A minibinder for a Desulfovibrionaceae Tir chaperone family protein

The starting design was an 83-residue minibinder that laid its sheet across helix and strand surfaces of the target, a Tir chaperone family protein from Desulfovibrionaceae.

Target sequence: MVSLDDKVRALAVTAGWKPPRPEKDGSYRFRLEDGLDLKIFSPDGRWCFLLAELLSLPEAGHDRDSLLRNVAGQQAGICRERASVVALEHQEDPAARDRDRLILQSRMPVDVPQQRFDDAVRDFLNDLAWWKKSLGGSPREELSSMFSLSGTFFGGVY

Starting design: MKLTLEEAKEKVLEAIEESREKYPPNSAGFPLMIYDPENDIPIYLLIIPEDDLYFGILELGEDRYFVTYENGKLSATPVEDPN

A model of the two together, with the target as the first chain:
Amino acid sequence: MVSLDDKVRALAVTAGWKPPRPEKDGSYRFRLEDGLDLKIFSPDGRWCFLLAELLSLPEAGHDRDSLLRNVAGQQAGICRERASVVALEHQEDPAARDRDRLILQSRMPVDVPQQRFDDAVRDFLNDLAWWKKSLGGSPREELSSMFSLSGTFFGGVY
Amino acid sequence: MKLTLEEAKEKVLEAIEESREKYPPNSAGFPLMIYDPENDIPIYLLIIPEDDLYFGILELGEDRYFVTYENGKLSATPVEDPN
């Protein structure tokens, strides 16, 4: 049985990323170009989660509701084709409510073969780039080039 | 322990109703993740508070459902998990 640590280290080698060290909570973070942050963690050792921030939400009001309606409509149209899901990460502390953010998350069993793990991470990053372009204007083509998969390689530009 | 889809929907409804008390109707949505290692029920919801509509994804074991909530009723439609 291959642990999450083994899978993440193998992914980092394949992608040409620096070897990760786990955070205090056991998660792994990769800081990618264009401000992309990827978090990989397994709270139970059975399921592996991929997580990234999409954006901070506007203040409560019409603009926030319109954004959420747009995101919900797009997600309803694509959810059958993607493992990733957009969700709201709500702040429990009312005083921090203006820090609500949209996240992208997906999960897979920890025990999938390494190639499926790597493919799932690649697909997640492609979904992330798609959403950021749809919501905030990052060029999808440029981001895809940065994560080029000539063979098994994720990163072409650092 | 495995939950049936109907049992999972009841837990989701309870969480939605609890969250509605916590977050007023004109609030943003909320991430709802019921993570129980025995039951394995992550759910991700987006709320459109103006219309009191909820959309999300319910993952129950290896099964995956697109869920909607409107007027106190939750419905779930199966979706294929790409993984």

At the centre, binder Y44, L46, I48, F55, I57 and F66 covered a largely nonpolar patch that included target V71, A72, A76, C79, V85 and A87. Around it, binder D40, E50, D51 and E59 formed salt bridges with target R46, R69 and R107. All structures here were predicted, and every outcome reflects a computed assessment of the interface rather than a measurement.

1. The first mutant, I57V, shortened a residue on the binder's third strand that lay against target C79 and V85. It ranked about level with the starting design, which was retained. Valine still reached V85 but not C79, suggesting that the extra methyl group contributed little.

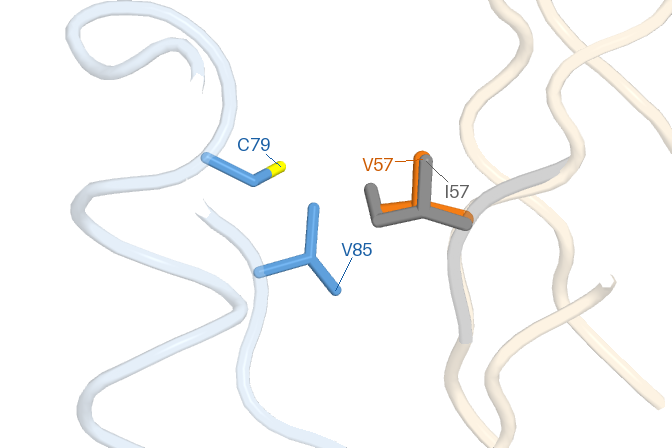
I57V beside target C79 and V85, with the old side chain in gray, the new one in orange and target residues in blue. In every panel, a dashed line is a polar contact in that particular model; only those that persist from model to model count as bonds in the text.

2. P82L replaced a proline near the binder's C terminus that rested on target R82 and A83. This mutant was expected to be a stronger binder and became the best design so far. Leucine only grazed target A76, C79 and R80, while binder L46 gained contact with target V86. The benefit may have come from freeing the tail's backbone more than from leucine's own packing.

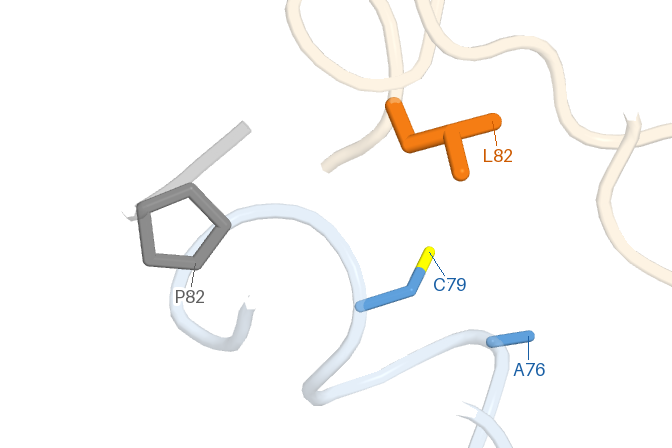
P82L near target A76 and C79, with the old binder laid onto the new pose.

3. L46P changed a second-strand leucine that nestled among target V71, V86, A87 and L88. The mutant ranked far worse and was dropped. It could not be placed reliably on the target, so its contacts are unknown. Proline lacks a backbone NH and fits poorly in a sheet, so it probably disturbed the strand as well as removing a central hydrophobic side chain.

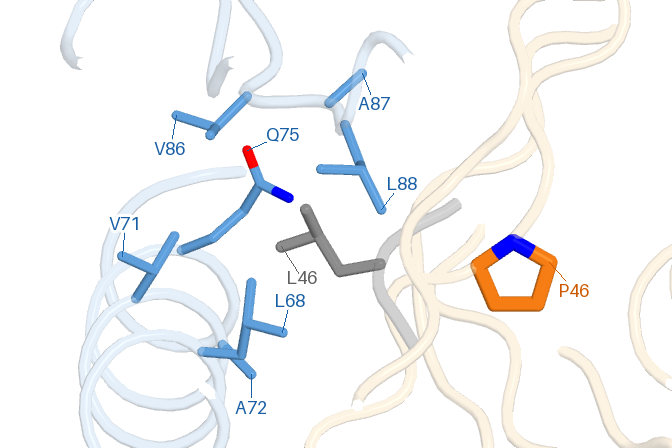
L46P laid onto the earlier design's pose, among target residues including V71, V86, A87 and L88.

4. P42L/F55V altered a second-strand proline touching target R107 and a third-strand phenylalanine touching target A72. The pair ranked better, and both swaps were carried forward. Binder L42 reached target F49 as well as R107, V55 stayed on A72, and binder E50 gained hydrogen bonds to target H62 and D65. A more regular strand or a less crowded fit against the helix could explain this, but neither swap was tried alone.

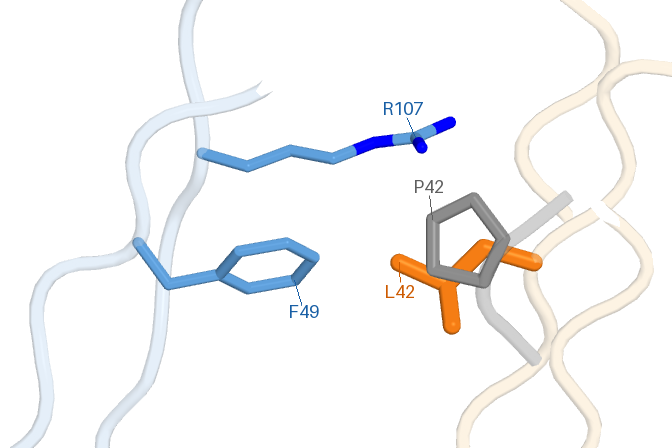
P42L with target F49 and R107.

5. N26H/L82P changed a loop asparagine that skimmed target R64 and D100, and restored proline where leucine had grazed target A76, C79 and R80. A weaker binder was expected, so neither swap was kept. Histidine made only slight contact with target D65, proline returned to target R82 and A83, and binder R64 lost a hydrogen bond to the backbone of target C79. Given mutant 2, proline was the likely cause, though histidine may have contributed.

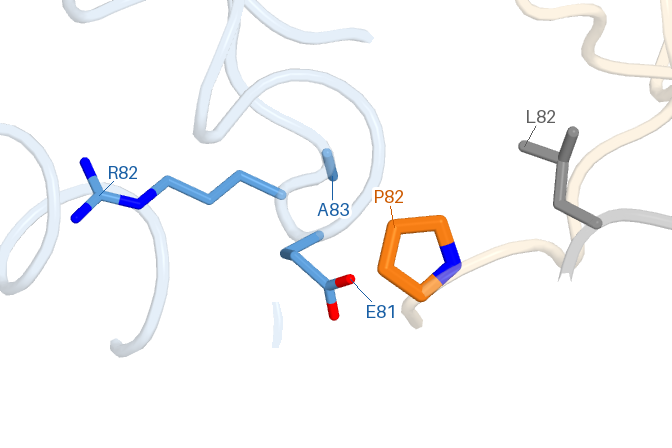
L82P near target E81, R82 and A83, with the old binder laid onto the new pose.

6. I47R put a charge at a second-strand position that had only glancing contact with target L68 and L88. It ranked better and became the best design so far. Arginine merely brushed L68, but the backbone of binder N26 gained a hydrogen bond to target R64, and binder Y35 settled against target P43 and D44. The effect therefore seemed indirect.

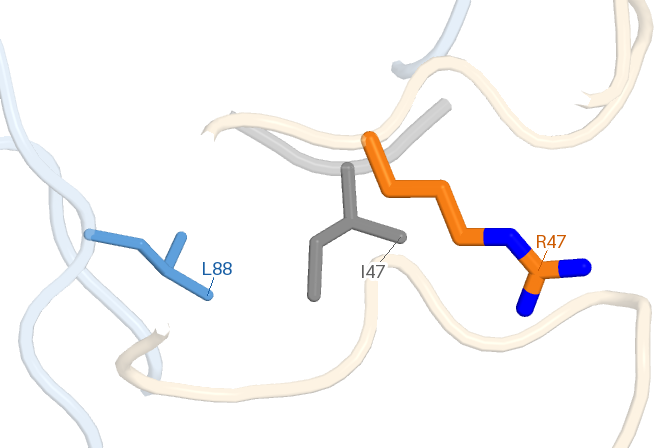
I47R with target L88.

7. Y44D replaced a second-strand tyrosine that lay on target V85, A87 and Q105 and hydrogen-bonded to Q105. The ranking hardly moved, and tyrosine stayed. Aspartate kept all three neighbours and the hydrogen bond, which suggested that the aromatic ring was dispensable.

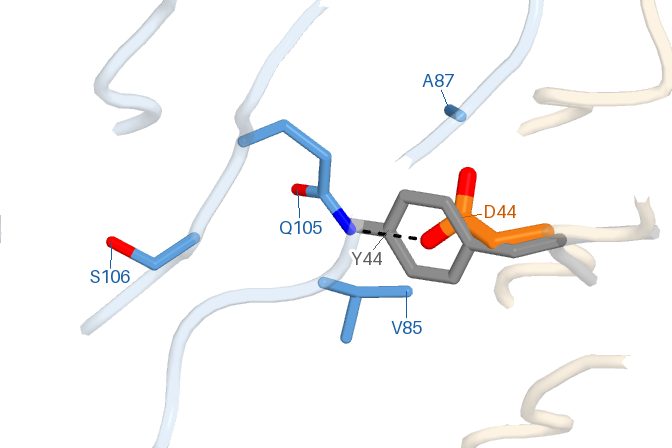
Y44D with target V85, A87, Q105 and S106.

8. F30G removed a loop side chain that leaned on target H90. The result was expected to be a stronger binder, and glycine was carried forward. It made only faint contact with target L88 and H90, and binder D40 lost its hydrogen bond to target W47. These contacts did not explain the gain; less bulk or more backbone freedom may have eased the loop's fit.

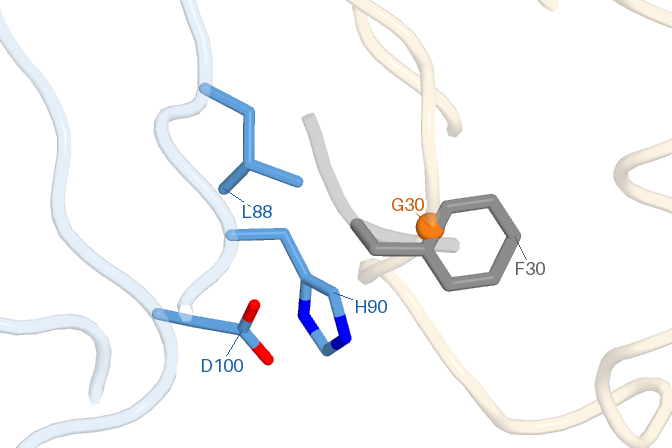
F30G with target L88, H90 and D100.

9. R47D reversed the charge of the arginine that brushed target L68. It ranked worse than the best design so far and was set aside. Aspartate was just as peripheral, but binder N26 and A28 both lost contact with target R64. Position 47 may thus influence how that binder loop sits.

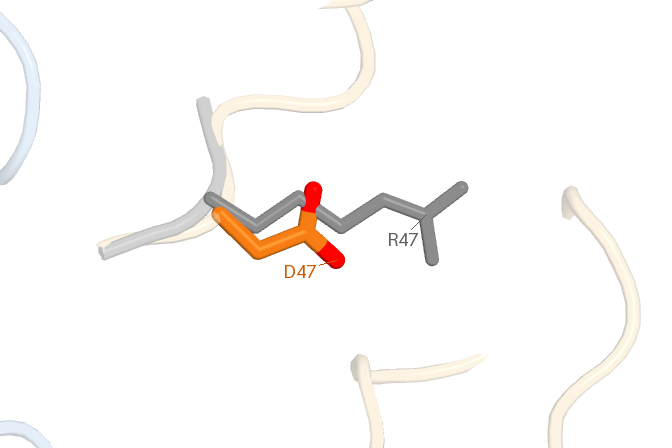
R47D, with no target residue close enough to be drawn.

10. G30Q/D40L changed the glycine lying near target L88 and H90, together with a second-strand aspartate salt-bridged to target R46. This mutant was expected to be a weaker binder and was not kept. Glutamine rested on H90, while leucine only skimmed target R46 and W47. The lost salt bridge and the renewed bulk in the loop were both plausible causes, and the pair did not separate them.

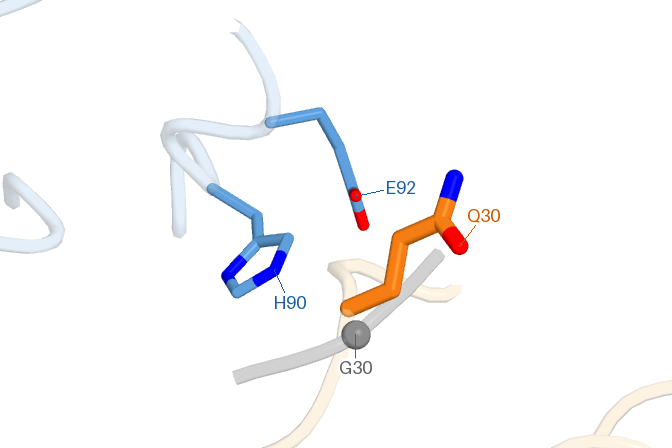
G30Q with target H90 and E92.

11. Y44F took the hydroxyl off the tyrosine that covered target V85 and A87 and hydrogen-bonded to target Q105. It ranked worse, so tyrosine remained. Phenylalanine preserved the packing but not the hydrogen bond, and binder M33 came off target I103. Since aspartate had kept both the bond and the ranking, a polar partner for Q105 appeared to matter more than a ring.

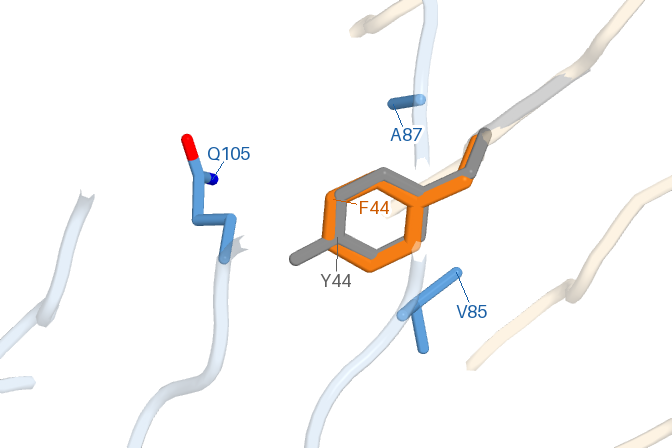
Y44F with target V85, A87 and Q105.

12. R47M exchanged the arginine at the edge of target L68 for a long, neutral side chain. A much weaker binder was expected, and arginine stayed. Methionine also just brushed L68, and binder A28 lost contact with target R64, changes too small to explain the drop. Arginine led the four residues tried here, but charge alone seemed an incomplete reason, because methionine fared worse than aspartate.

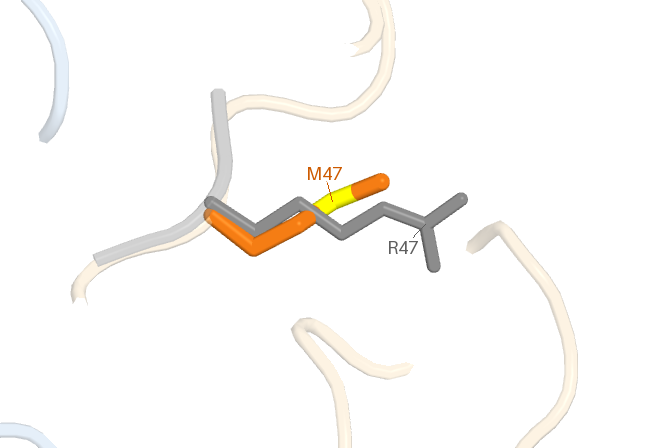
R47M, with no target residue near enough to be shown.

13. D40I/E59D altered two acidic binder residues, salt-bridged to target R46 and R107 respectively. The mutant ranked far worse and was discarded. Isoleucine made no consistent contact, the shorter D59 still paired with R107, and binder R64 lost its packing against target A83. Breaking one salt bridge while shortening its neighbour may have unsettled this edge of the interface.

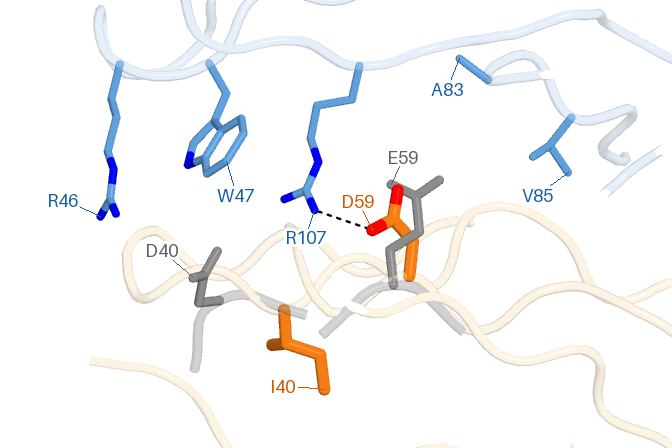
D40I/E59D with target R46, W47, A83, V85 and R107.

14. D40I alone replaced the aspartate paired with target R46. It ranked worse, leaving the best design so far unchanged. Isoleucine lay against target W47, which apparently did not make up for the salt bridge. The drop was smaller than in mutant 13, implying that E59D had added a cost, at least alongside D40I.

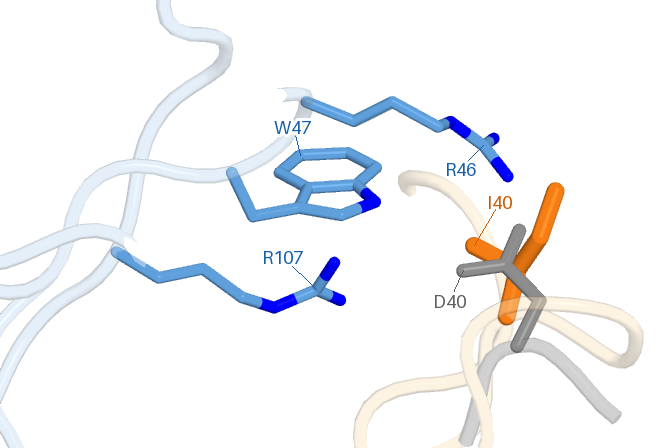
D40I with target R46, W47 and R107.

15. P49S swapped a loop proline that sat against target D65. Predicted binding was about the same, and proline was retained. Serine hydrogen-bonded to D65 through both backbone and side chain, while binder A28 moved from target R64 to target L88 and D100. The new bonds may have done little more than replace bonds to water.

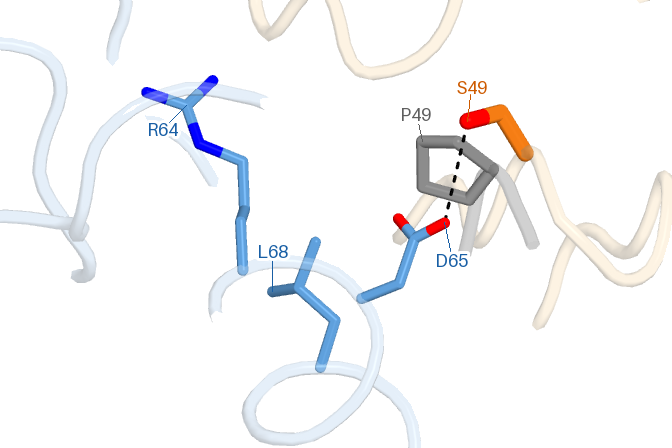
P49S with target R64, D65 and L68.

16. Y23Q replaced a loop tyrosine that both rested on and hydrogen-bonded to target H90. The mutant was expected to be a weaker binder and was not adopted. Glutamine found no lasting partner on the target. Tyrosine's reach and flat ring probably suited the histidine in a way that a flexible amide did not.

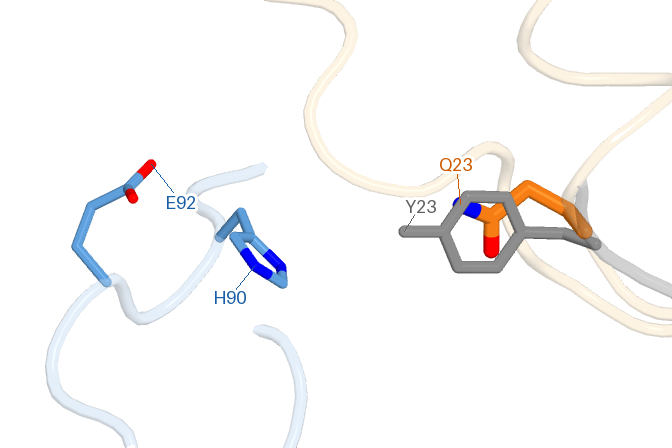
Y23Q with target H90 and E92.

17. P37S changed a loop proline in marginal contact with target D44. It ranked about the same and was not carried forward. Serine only skirted target D44 and R46, although binder D40 regained a hydrogen bond to target W47 and a salt bridge to target R107. Those extra contacts seemed to add little.

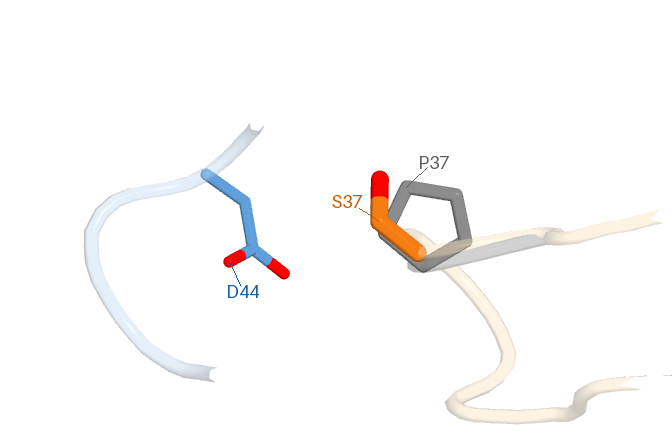
P37S with target D44.

The best design overall was mutant 8, which carried F30G/P42L/I47R/F55V/P82L. It ranked far better than the starting design, and its interface was predicted with confidence.

Final design: MKLTLEEAKEKVLEAIEESREKYPPNSAGGPLMIYDPENDILIYLLRIPEDDLYVGILELGEDRYFVTYENGKLSATPVEDLN

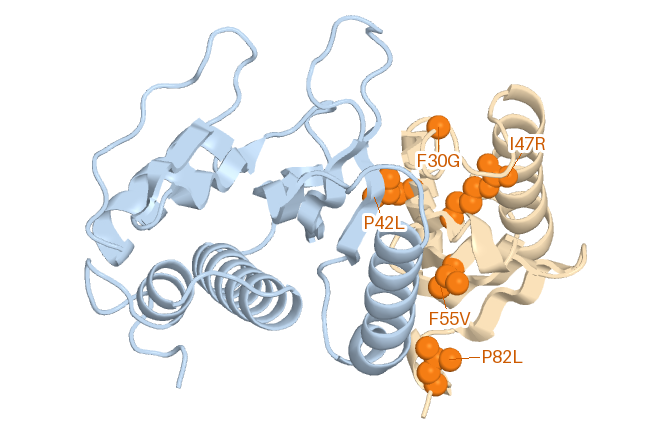
The final complex, with the target in pale blue, the binder in pale orange and side chains that differ from the start as orange spheres.

The predictions favored a binder sheet with a hydrophobic centre and polar partners around it. Binder L46 sat on target V71, A87 and L88, flanked by nonpolar side chains at binder positions 48, 55, 57 and 66, with valine sufficient at 57. Binder position 44 did best with a side chain able to hydrogen-bond to target Q105, and position 23 with a tyrosine against target H90. At the rim, the predictions favored aspartate at 40 for target R46 and probably the full length of glutamate at 59 for target R107. Binder E50 and D51 paired with target R69 but were never varied.

Elsewhere in the binder, the predictions preferred glycine at 30, arginine at 47 and leucine at 82, despite their sparse contacts, and L42 with V55 as a pair. They argued against proline at 46 or 82, a hydrophobic residue at 40, phenylalanine at 44, glutamine at 23, and aspartate or methionine at 47.